# Substitutions in an antibody Fv against an HPF/RaiA family protein

The target is a bacterial ribosome-associated protein of the HPF/RaiA family.

Target sequence: MKVQINTDNHVQHDESLTRHVESAVASALDRFGDQVTRVEVHVRDKNGGKTGGNDKHCMMEARLEGLPPMTASEDADSVASAVSGAARKLQRVLDHALGRLTH

Starting Fv, with heavy (HC) and light (LC) chains each numbered sequentially: VH: QVQLVQSGAEVKKPGASVKVSCKASGYIFTQSILHWVRQAPGQGLEWMGRINARIGNTKYAPRLQDRVTMTRDTSTSTVYMELSSLRSEDTAVYYCAKLINSLKTNDTYWGQGTTVTVSS VL: DVVMTQSPLSLPVTLGQPASISCKSSQSLLHDKWAAELNWFQQRPGQSPRRLIYEVSKRASGVPDRFSGSGSGTDFTLKISRVEAEDVGVYYCMQKQHSPITFGQGTRLEIK

Modelled complex:
Amino acid sequence: MKVQINTDNHVQHDESLTRHVESAVASALDRFGDQVTRVEVHVRDKNGGKTGGNDKHCMMEARLEGLPPMTASEDADSVASAVSGAARKLQRVLDHALGRLTH
Amino acid sequence: QVQLVQSGAEVKKPGASVKVSCKASGYIFTQSILHWVRQAPGQGLEWMGRINARIGNTKYAPRLQDRVTMTRDTSTSTVYMELSSLRSEDTAVYYCAKLINSLKTNDTYWGQGTTVTVSS
Amino acid sequence: DVVMTQSPLSLPVTLGQPASISCKSSQSLLHDKWAAELNWFQQRPGQSPRRLIYEVSKRASGVPDRFSGSGSGTDFTLKISRVEAEDVGVYYCMQKQHSPITFGQGTRLEIK
Repeated sequence: MKVQINTDNHVQHDESLTRHVESAVASALDRFGDQVTRVEVHVRDKNGGKTGGNDKHCMMEARLEGLPPMTASEDADSVASAVSGAARKLQRVLDHALGRLTH
Repeated sequence: QVQLVQSGAEVKKPGASVKVSCKASGYIFTQSILHWVRQAPGQGLEWMGRINARIGNTKYAPRLQDRVTMTRDTSTSTVYMELSSLRSEDTAVYYCAKLINSLKTNDTYWGQGTTVTVSS
Repeated sequence: DVVMTQSPLSLPVTLGQPASISCKSSQSLLHDKWAAELNWFQQRPGQSPRRLIYEVSKRASGVPDRFSGSGSGTDFTLKISRVEAEDVGVYYCMQKQHSPITFGQGTRLEIK
């Protein structure tokens, strides 16, 4: 699986973010094995760097072998929480699309 | 550890069909996309198609799509490749393989190969 | 179909010397967001193929660092910095960027 991370100008794209995104995606999507080929992750600051609650946005798109791509997103107070929330929502979207994987 | 174990060698006459099996173990079968690749004697590798073990949909190489059928049986963790209207040029070693990178592994896994000989 | 053309098709090499194999695709494998889906496989005599390189230049698990891949667009190269006896076999490039998946013709590496 390939993971690509895109950030806007107001979100720092460093090794810490990369490690967190890859960990969150792996934990959420490991159960789907070969079914997920690529994950595109977009992280942005909805307020352009200004202070405010719930201003971090993460959207994830998973590409599947033999099905249309699936997406999920999350808003949170931090980038880490937005990433983790988007990954968990994406897992639920994929569970539904592929039927329940009970293993 | 991931294993792909294929059925034994087959000898067929022109016009017959062959069905090769590939039993998977060491992972959750319905997570996989399984490919079939063949290799004629002294020749290179030719991709035949793939099957999604979860949903059962297939994609075949256009050159073979009229003669190849791939199926799976989730209760036995087995995929099948059936090739009909056999010709002498279908003589080859047939491999099943996991070729697509997953989140957890960048490795490929190949079955041991099944020799199919088509002779009159 | 994307045609993958390898050269040379036969590559005799002296032990300890470098080797280089070219692979050219009939269509570009460039992508604006993702690394090209260009792979290199090794098939030792009597064995199933195994992957050496994925995404043009990334070594698969357990592959020695004497193997390297490079290239872009339509032109790709596999290099072996110092050939060892166990490197005898046939080498294939393979693309999965475009359907159907296609392989090069193979390059047979032999020790002189």

All structures and binding outcomes described here come from computation, not from experiment.

## Round 1: LC L30→V

The substitution LC L30→V, in CDR-L1, leaves predicted affinity about the same. Neither leucine nor valine makes a lasting contact with the target, which probably explains why a shorter hydrophobic side chain matters so little. The starting design remains the parent.

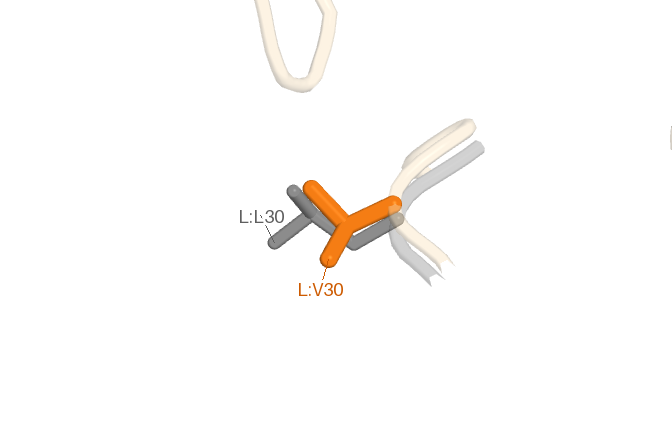
LC L30→V is shown with the old side chain in gray and the new in orange, and no target residue (blue in close-ups) is near enough to appear. These views use one predicted model apiece and draw its polar contacts as dashes; the text counts only contacts that most of the models share.

## Round 2: HC T30→L and I100→T

With HC T30→L in CDR-H1 and HC I100→T in CDR-H3, predicted affinity rises. HC L30 keeps the backbone hydrogen bond to target Q35 and adds hydrophobic packing against target L101. HC I100 only grazes target D34 and E65, whereas the smaller, polar threonine settles against D34. Either contact could contribute, and the paired change does not separate them. Both substitutions are carried forward.

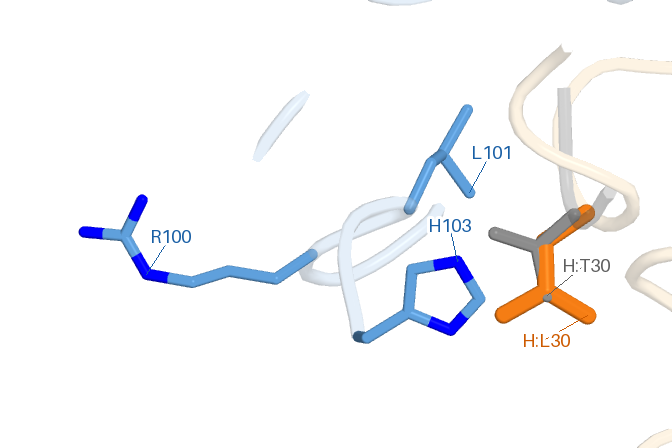
HC T30→L is shown with target R100, L101 and H103.

## Round 3: HC N52→D

HC N52→D, in CDR-H2, lowers predicted affinity. Asparagine hydrogen-bonds to target Q35 and the backbone of target E65, but aspartate keeps only the Q35 bond. HC R50 also loses its packing and salt bridge with E65, and HC R54 loses its bond to the target L98 backbone. A likely cause is that aspartate lacks the amide's hydrogen-bond donor and brings negative charge near a glutamate. Added packing by HC L103 on target L29, R38 and V39 does not compensate, and the parent is retained.

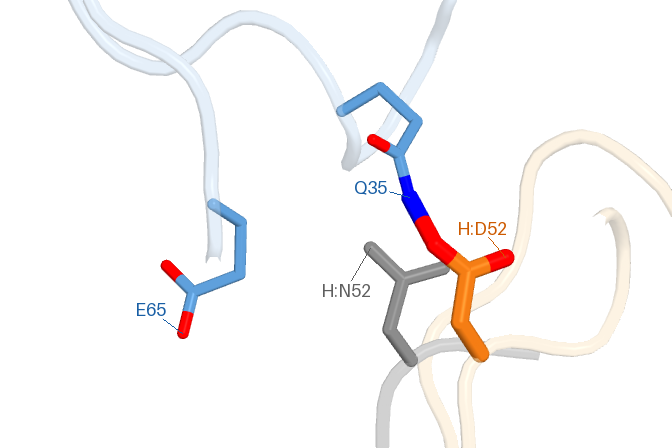
HC N52→D is shown with target Q35 and E65.

## Round 4: HC I28→L

After HC I28→L in CDR-H1, predicted affinity falls. The parent's isoleucine brushes target L101 and T102, while leucine holds no persistent contact. Elsewhere, HC T100 stops packing against target D34, and LC K33 gains packing against target E40. The two side chains are isomers, so the result suggests that shape matters here, although such light contacts explain it only in part. HC I28 stays.

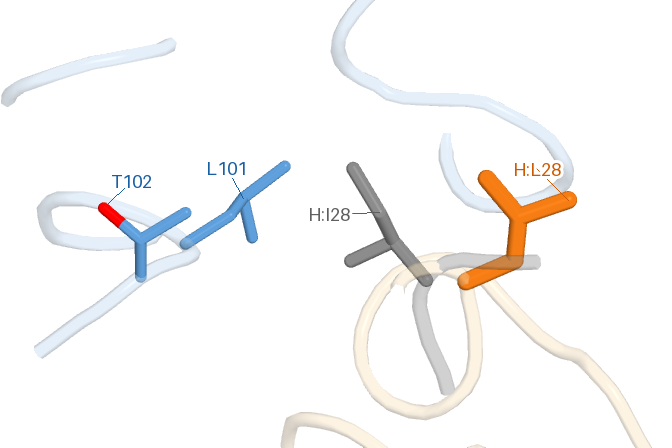
HC I28→L is shown with target L101 and T102.

## Round 5: HC N57→Q

HC N57→Q, in CDR-H2, has essentially no effect on predicted affinity. Asparagine hydrogen-bonds to the backbone of target G66, whereas glutamine, longer by a methylene, rests against that loop residue. The hydrogen bond therefore appears dispensable. The parent is unchanged.

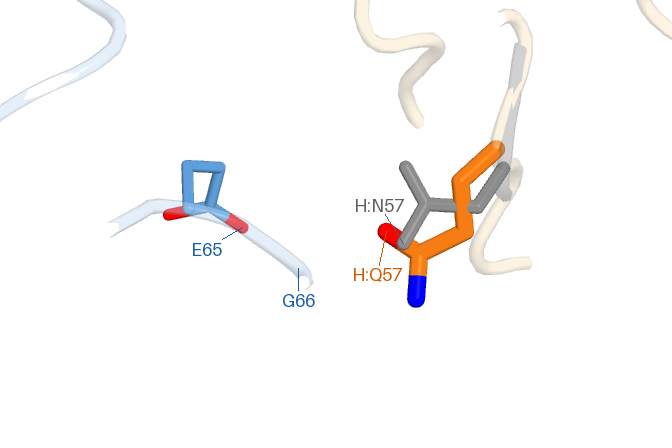
HC N57→Q is shown with target E65 and G66.

## Round 6: HC I33→H

This round makes HC I33→H in CDR-H1, and predicted affinity falls sharply. Isoleucine lies against target D34 and E65, with a hydrogen bond from its backbone to D34. Histidine preserves the D34 contacts but trades the E65 packing for a hydrogen bond.

The neighboring contacts then rearrange. HC R50 no longer packs against target E65, HC N52 bonds to the side chain of E65 instead of its backbone, and HC R54 leaves the target L98 backbone for target Q35. The polar ring seems to disturb a network that the aliphatic side chain supports, so the substitution is dropped.

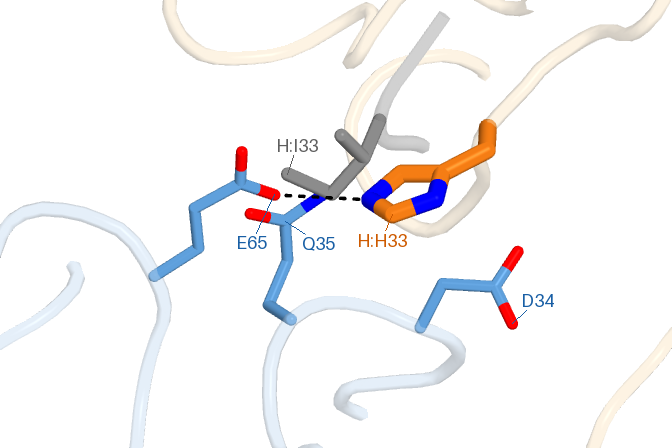
HC I33→H is shown with target D34, Q35 and E65.

## Round 7: HC R50→G and I55→V

Combining HC R50→G and HC I55→V, both in CDR-H2, produces a large fall in predicted affinity. Glycine gives up the arginine's salt bridge and packing with target E65. Valine only just reaches target L67, whereas isoleucine sits against both G66 and L67. Losing the charge pair is plausibly the greater cost, but neither substitution is tested alone. The parent keeps both original residues.

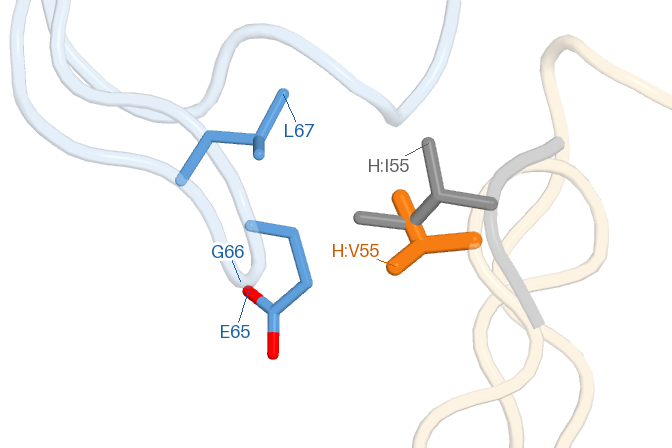
HC I55→V is shown with target E65, G66 and L67.

## Round 8: HC N52→P

With HC N52→P, predicted affinity falls. Proline has no polar side chain, and the hydrogen bonds to target Q35 and the E65 backbone disappear. The Fv also shifts on the target: HC N101 loses its backbone bond to target M1, HC L103 moves from target M1 and A26 to V36 and V39, and HC R54 gains a bond to the target G99 backbone. Together with round 3, this suggests that the asparagine amide helps hold CDR-H2 in place. HC N52 is retained.

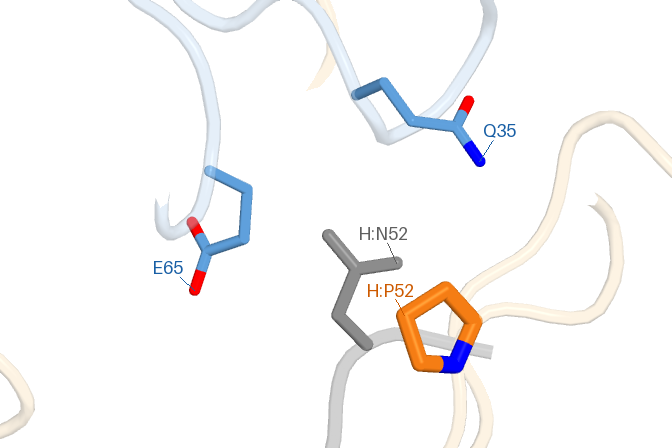
HC N52→P is shown with target Q35 and E65.

## Round 9: HC T100→S

HC T100→S leaves predicted affinity level with the parent's. Serine lacks threonine's methyl group and hydrogen-bonds to target D34 instead of packing against it. Either small hydroxyl residue appears to suit this acidic neighbor, and threonine stays.

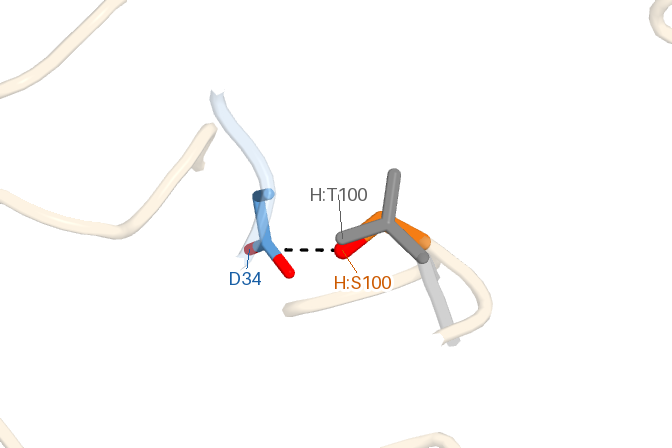
HC T100→S is shown with target D34.

## Round 10: HC R54→N

When HC R54→N is made in CDR-H2, predicted affinity rises. Asparagine preserves the hydrogen bond to the backbone of target L98 and packs against that helical residue, whereas arginine packs against target L101. The backbone of HC S32 also gains a hydrogen bond to target Q35. A compact amide may supply the same bond as the long, flexible arginine while fitting more closely. This variant becomes the parent.

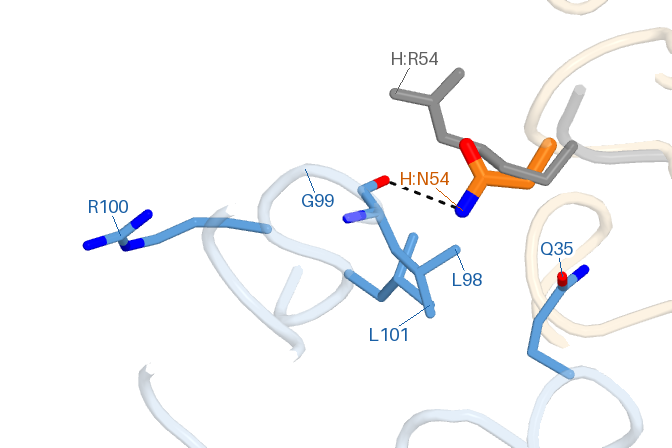
HC R54→N is shown with target Q35, L98, G99, R100 and L101.

## Round 11: HC I33→H and I55→W

Pairing HC I33→H with HC I55→W makes predicted affinity fall steeply. In the parent, HC I33 contacts target D34 and E65, and HC I55 lies against target L67. The variant cannot be placed reliably on the target, so its contacts are unknown. Histidine alone is strongly unfavorable in round 6 and may account for much of the loss, which leaves the effect of the bulky tryptophan unresolved. Neither is kept.

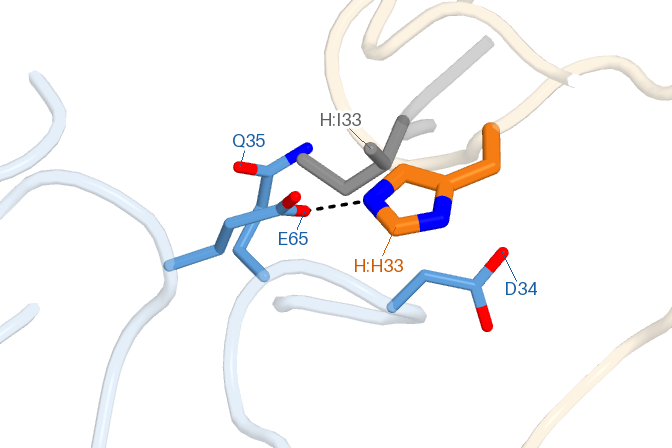
HC I33→H is shown with target D34, Q35 and E65.

## Round 12: HC N54→M

HC N54→M brings predicted affinity down. Methionine packs against target Q35, L98 and T102 but cannot donate the side-chain hydrogen bond to the L98 backbone. Packing against target L101 passes from HC L30 to HC I55, and HC S32 loses its bond to target Q35. Both arginine and asparagine make the L98 bond, which appears to be worth more here than extra nonpolar surface. Asparagine remains in the parent.

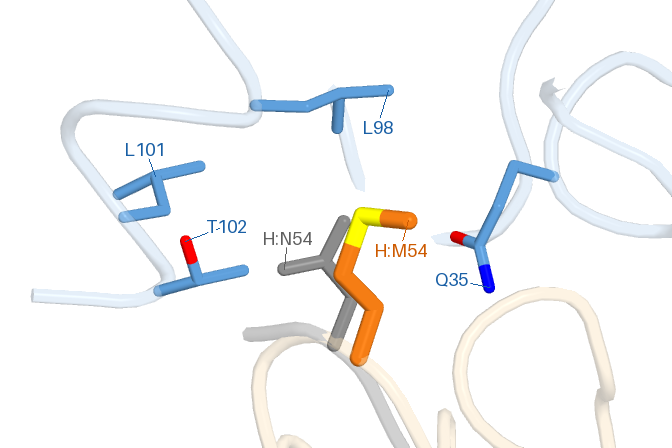
HC N54→M is shown with target Q35, L98, L101 and T102.

## Round 13: HC L103→K

With HC L103→K in CDR-H3, predicted affinity holds roughly steady. Leucine lies against target M1 and A26, whereas lysine finds no stable partner. HC Q31 gains a backbone-to-backbone bond with target Q35, and HC I33 loses its backbone bond to target D34. The leucine's packing may contribute little, though the contacts do not settle why its loss is tolerated. The parent stands.

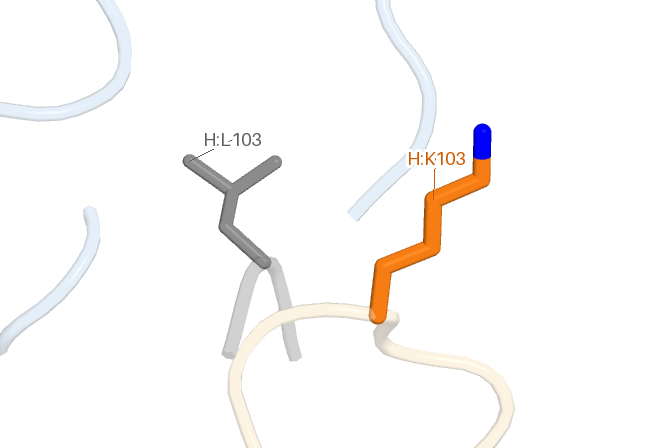
HC L103→K is shown with the old binder superimposed on the new pose and no target residue near enough to draw.

## Round 14: HC S102→I

HC S102→I, also in CDR-H3, causes predicted affinity to fall. Serine makes only glancing contact with target M1. Isoleucine instead presses against target D34, and the adjacent HC L103 loses its packing with target A26. A branched hydrophobic group may be poorly suited beside this carboxylate, or may displace the loop. Serine is kept.

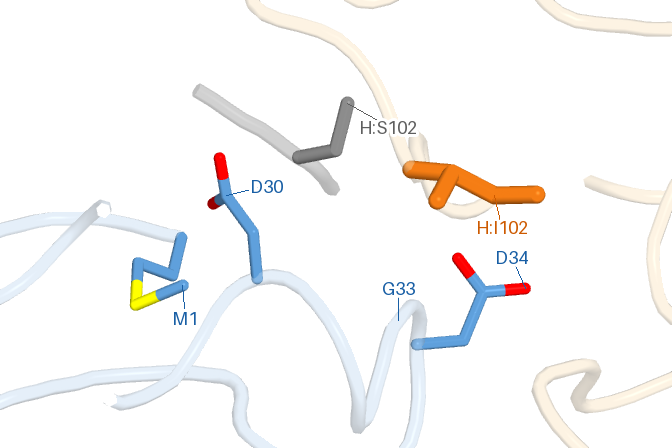
HC S102→I is shown with target M1, D30, G33 and D34.

## Round 15: HC N57→D

Following HC N57→D, predicted affinity rises. Aspartate gives up the hydrogen bond to the target G66 backbone and only skims that residue, consistent with the bond being dispensable in round 5. Meanwhile, HC I55 gains packing against target G66, and HC Q31 against target L101. The aspartate's own contacts do not explain the gain, which may arise through these adjustments. The substitution is carried forward.

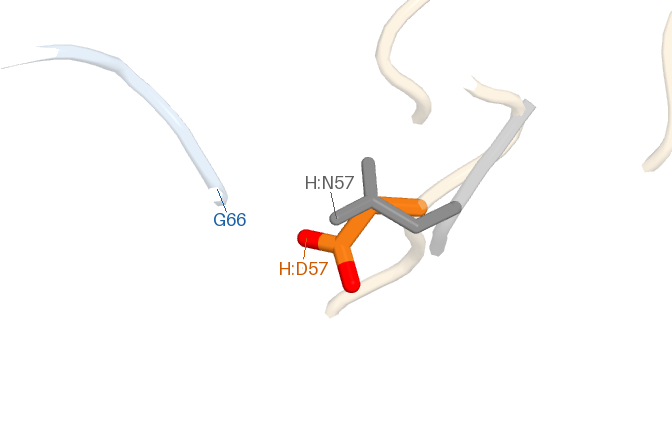
HC N57→D is shown with target G66.

## Final design and interface preferences

The best design is the round 15 variant, which carries HC T30→L, R54→N, N57→D and I100→T. Its predicted affinity is far above that of the starting Fv, and its interface is modelled with confidence.

Final sequence: VH: QVQLVQSGAEVKKPGASVKVSCKASGYIFLQSILHWVRQAPGQGLEWMGRINANIGDTKYAPRLQDRVTMTRDTSTSTVYMELSSLRSEDTAVYYCAKLTNSLKTNDTYWGQGTTVTVSS VL: DVVMTQSPLSLPVTLGQPASISCKSSQSLLHDKWAAELNWFQQRPGQSPRRLIYEVSKRASGVPDRFSGSGSGTDFTLKISRVEAEDVGVYYCMQKQHSPITFGQGTRLEIK

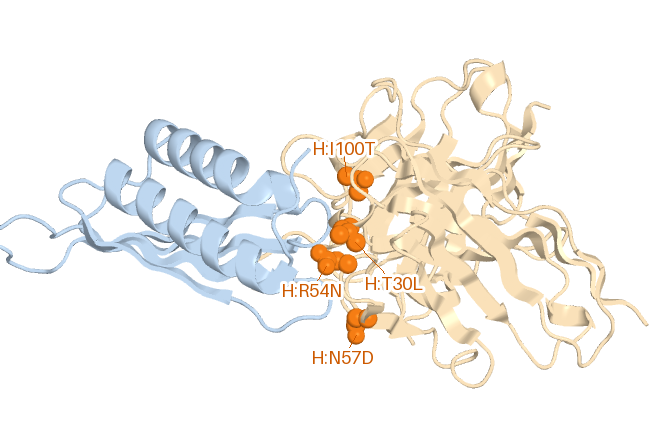
The final complex is shown with the target in pale blue, the binder in pale orange and the side chains that differ from the start as orange spheres.

The predictions favor a binder that closely fits the target loops around D34, Q35 and E65. They prefer aliphatic isoleucine at HC 33 and a hydrogen-bonding asparagine at HC 52. They also support keeping positively charged HC R50 against target E65 and hydrophobic HC I55 against target G66 and L67, although these positions are changed only in combination. Toward the target's C-terminus, the preferred residues are isoleucine at HC 28 and a compact donor at HC 54 for the target L98 backbone. Leucine at HC 30 is favored jointly with a small hydroxyl residue at HC 100. Aspartate is preferred at HC 57, while HC 103 and LC 30 tolerate the substitutions tried.

Other modelled contacts are never varied, so their importance is untested. HC Q31 lies along target R31 to D34, HC K98 forms a salt bridge with target D34, and HC N101 bonds backbone to backbone with target M1. On the target's strands, LC W34 covers K2, V3, Q4, R38 and E40. Complementary charges surround it: LC K33 pairs with target E40, LC E37 with target K2 and R38, and LC E55 with target K2.

The predictions most strongly disfavor histidine at HC 33 and the joint shortening of HC R50 and I55. They also weigh against aspartate or proline at HC 52, leucine at HC 28, methionine at HC 54 and isoleucine at HC 102. Several of these add contacts while disrupting existing ones, so the predictions favor new packing that leaves the polar network around target D34, Q35 and E65 intact.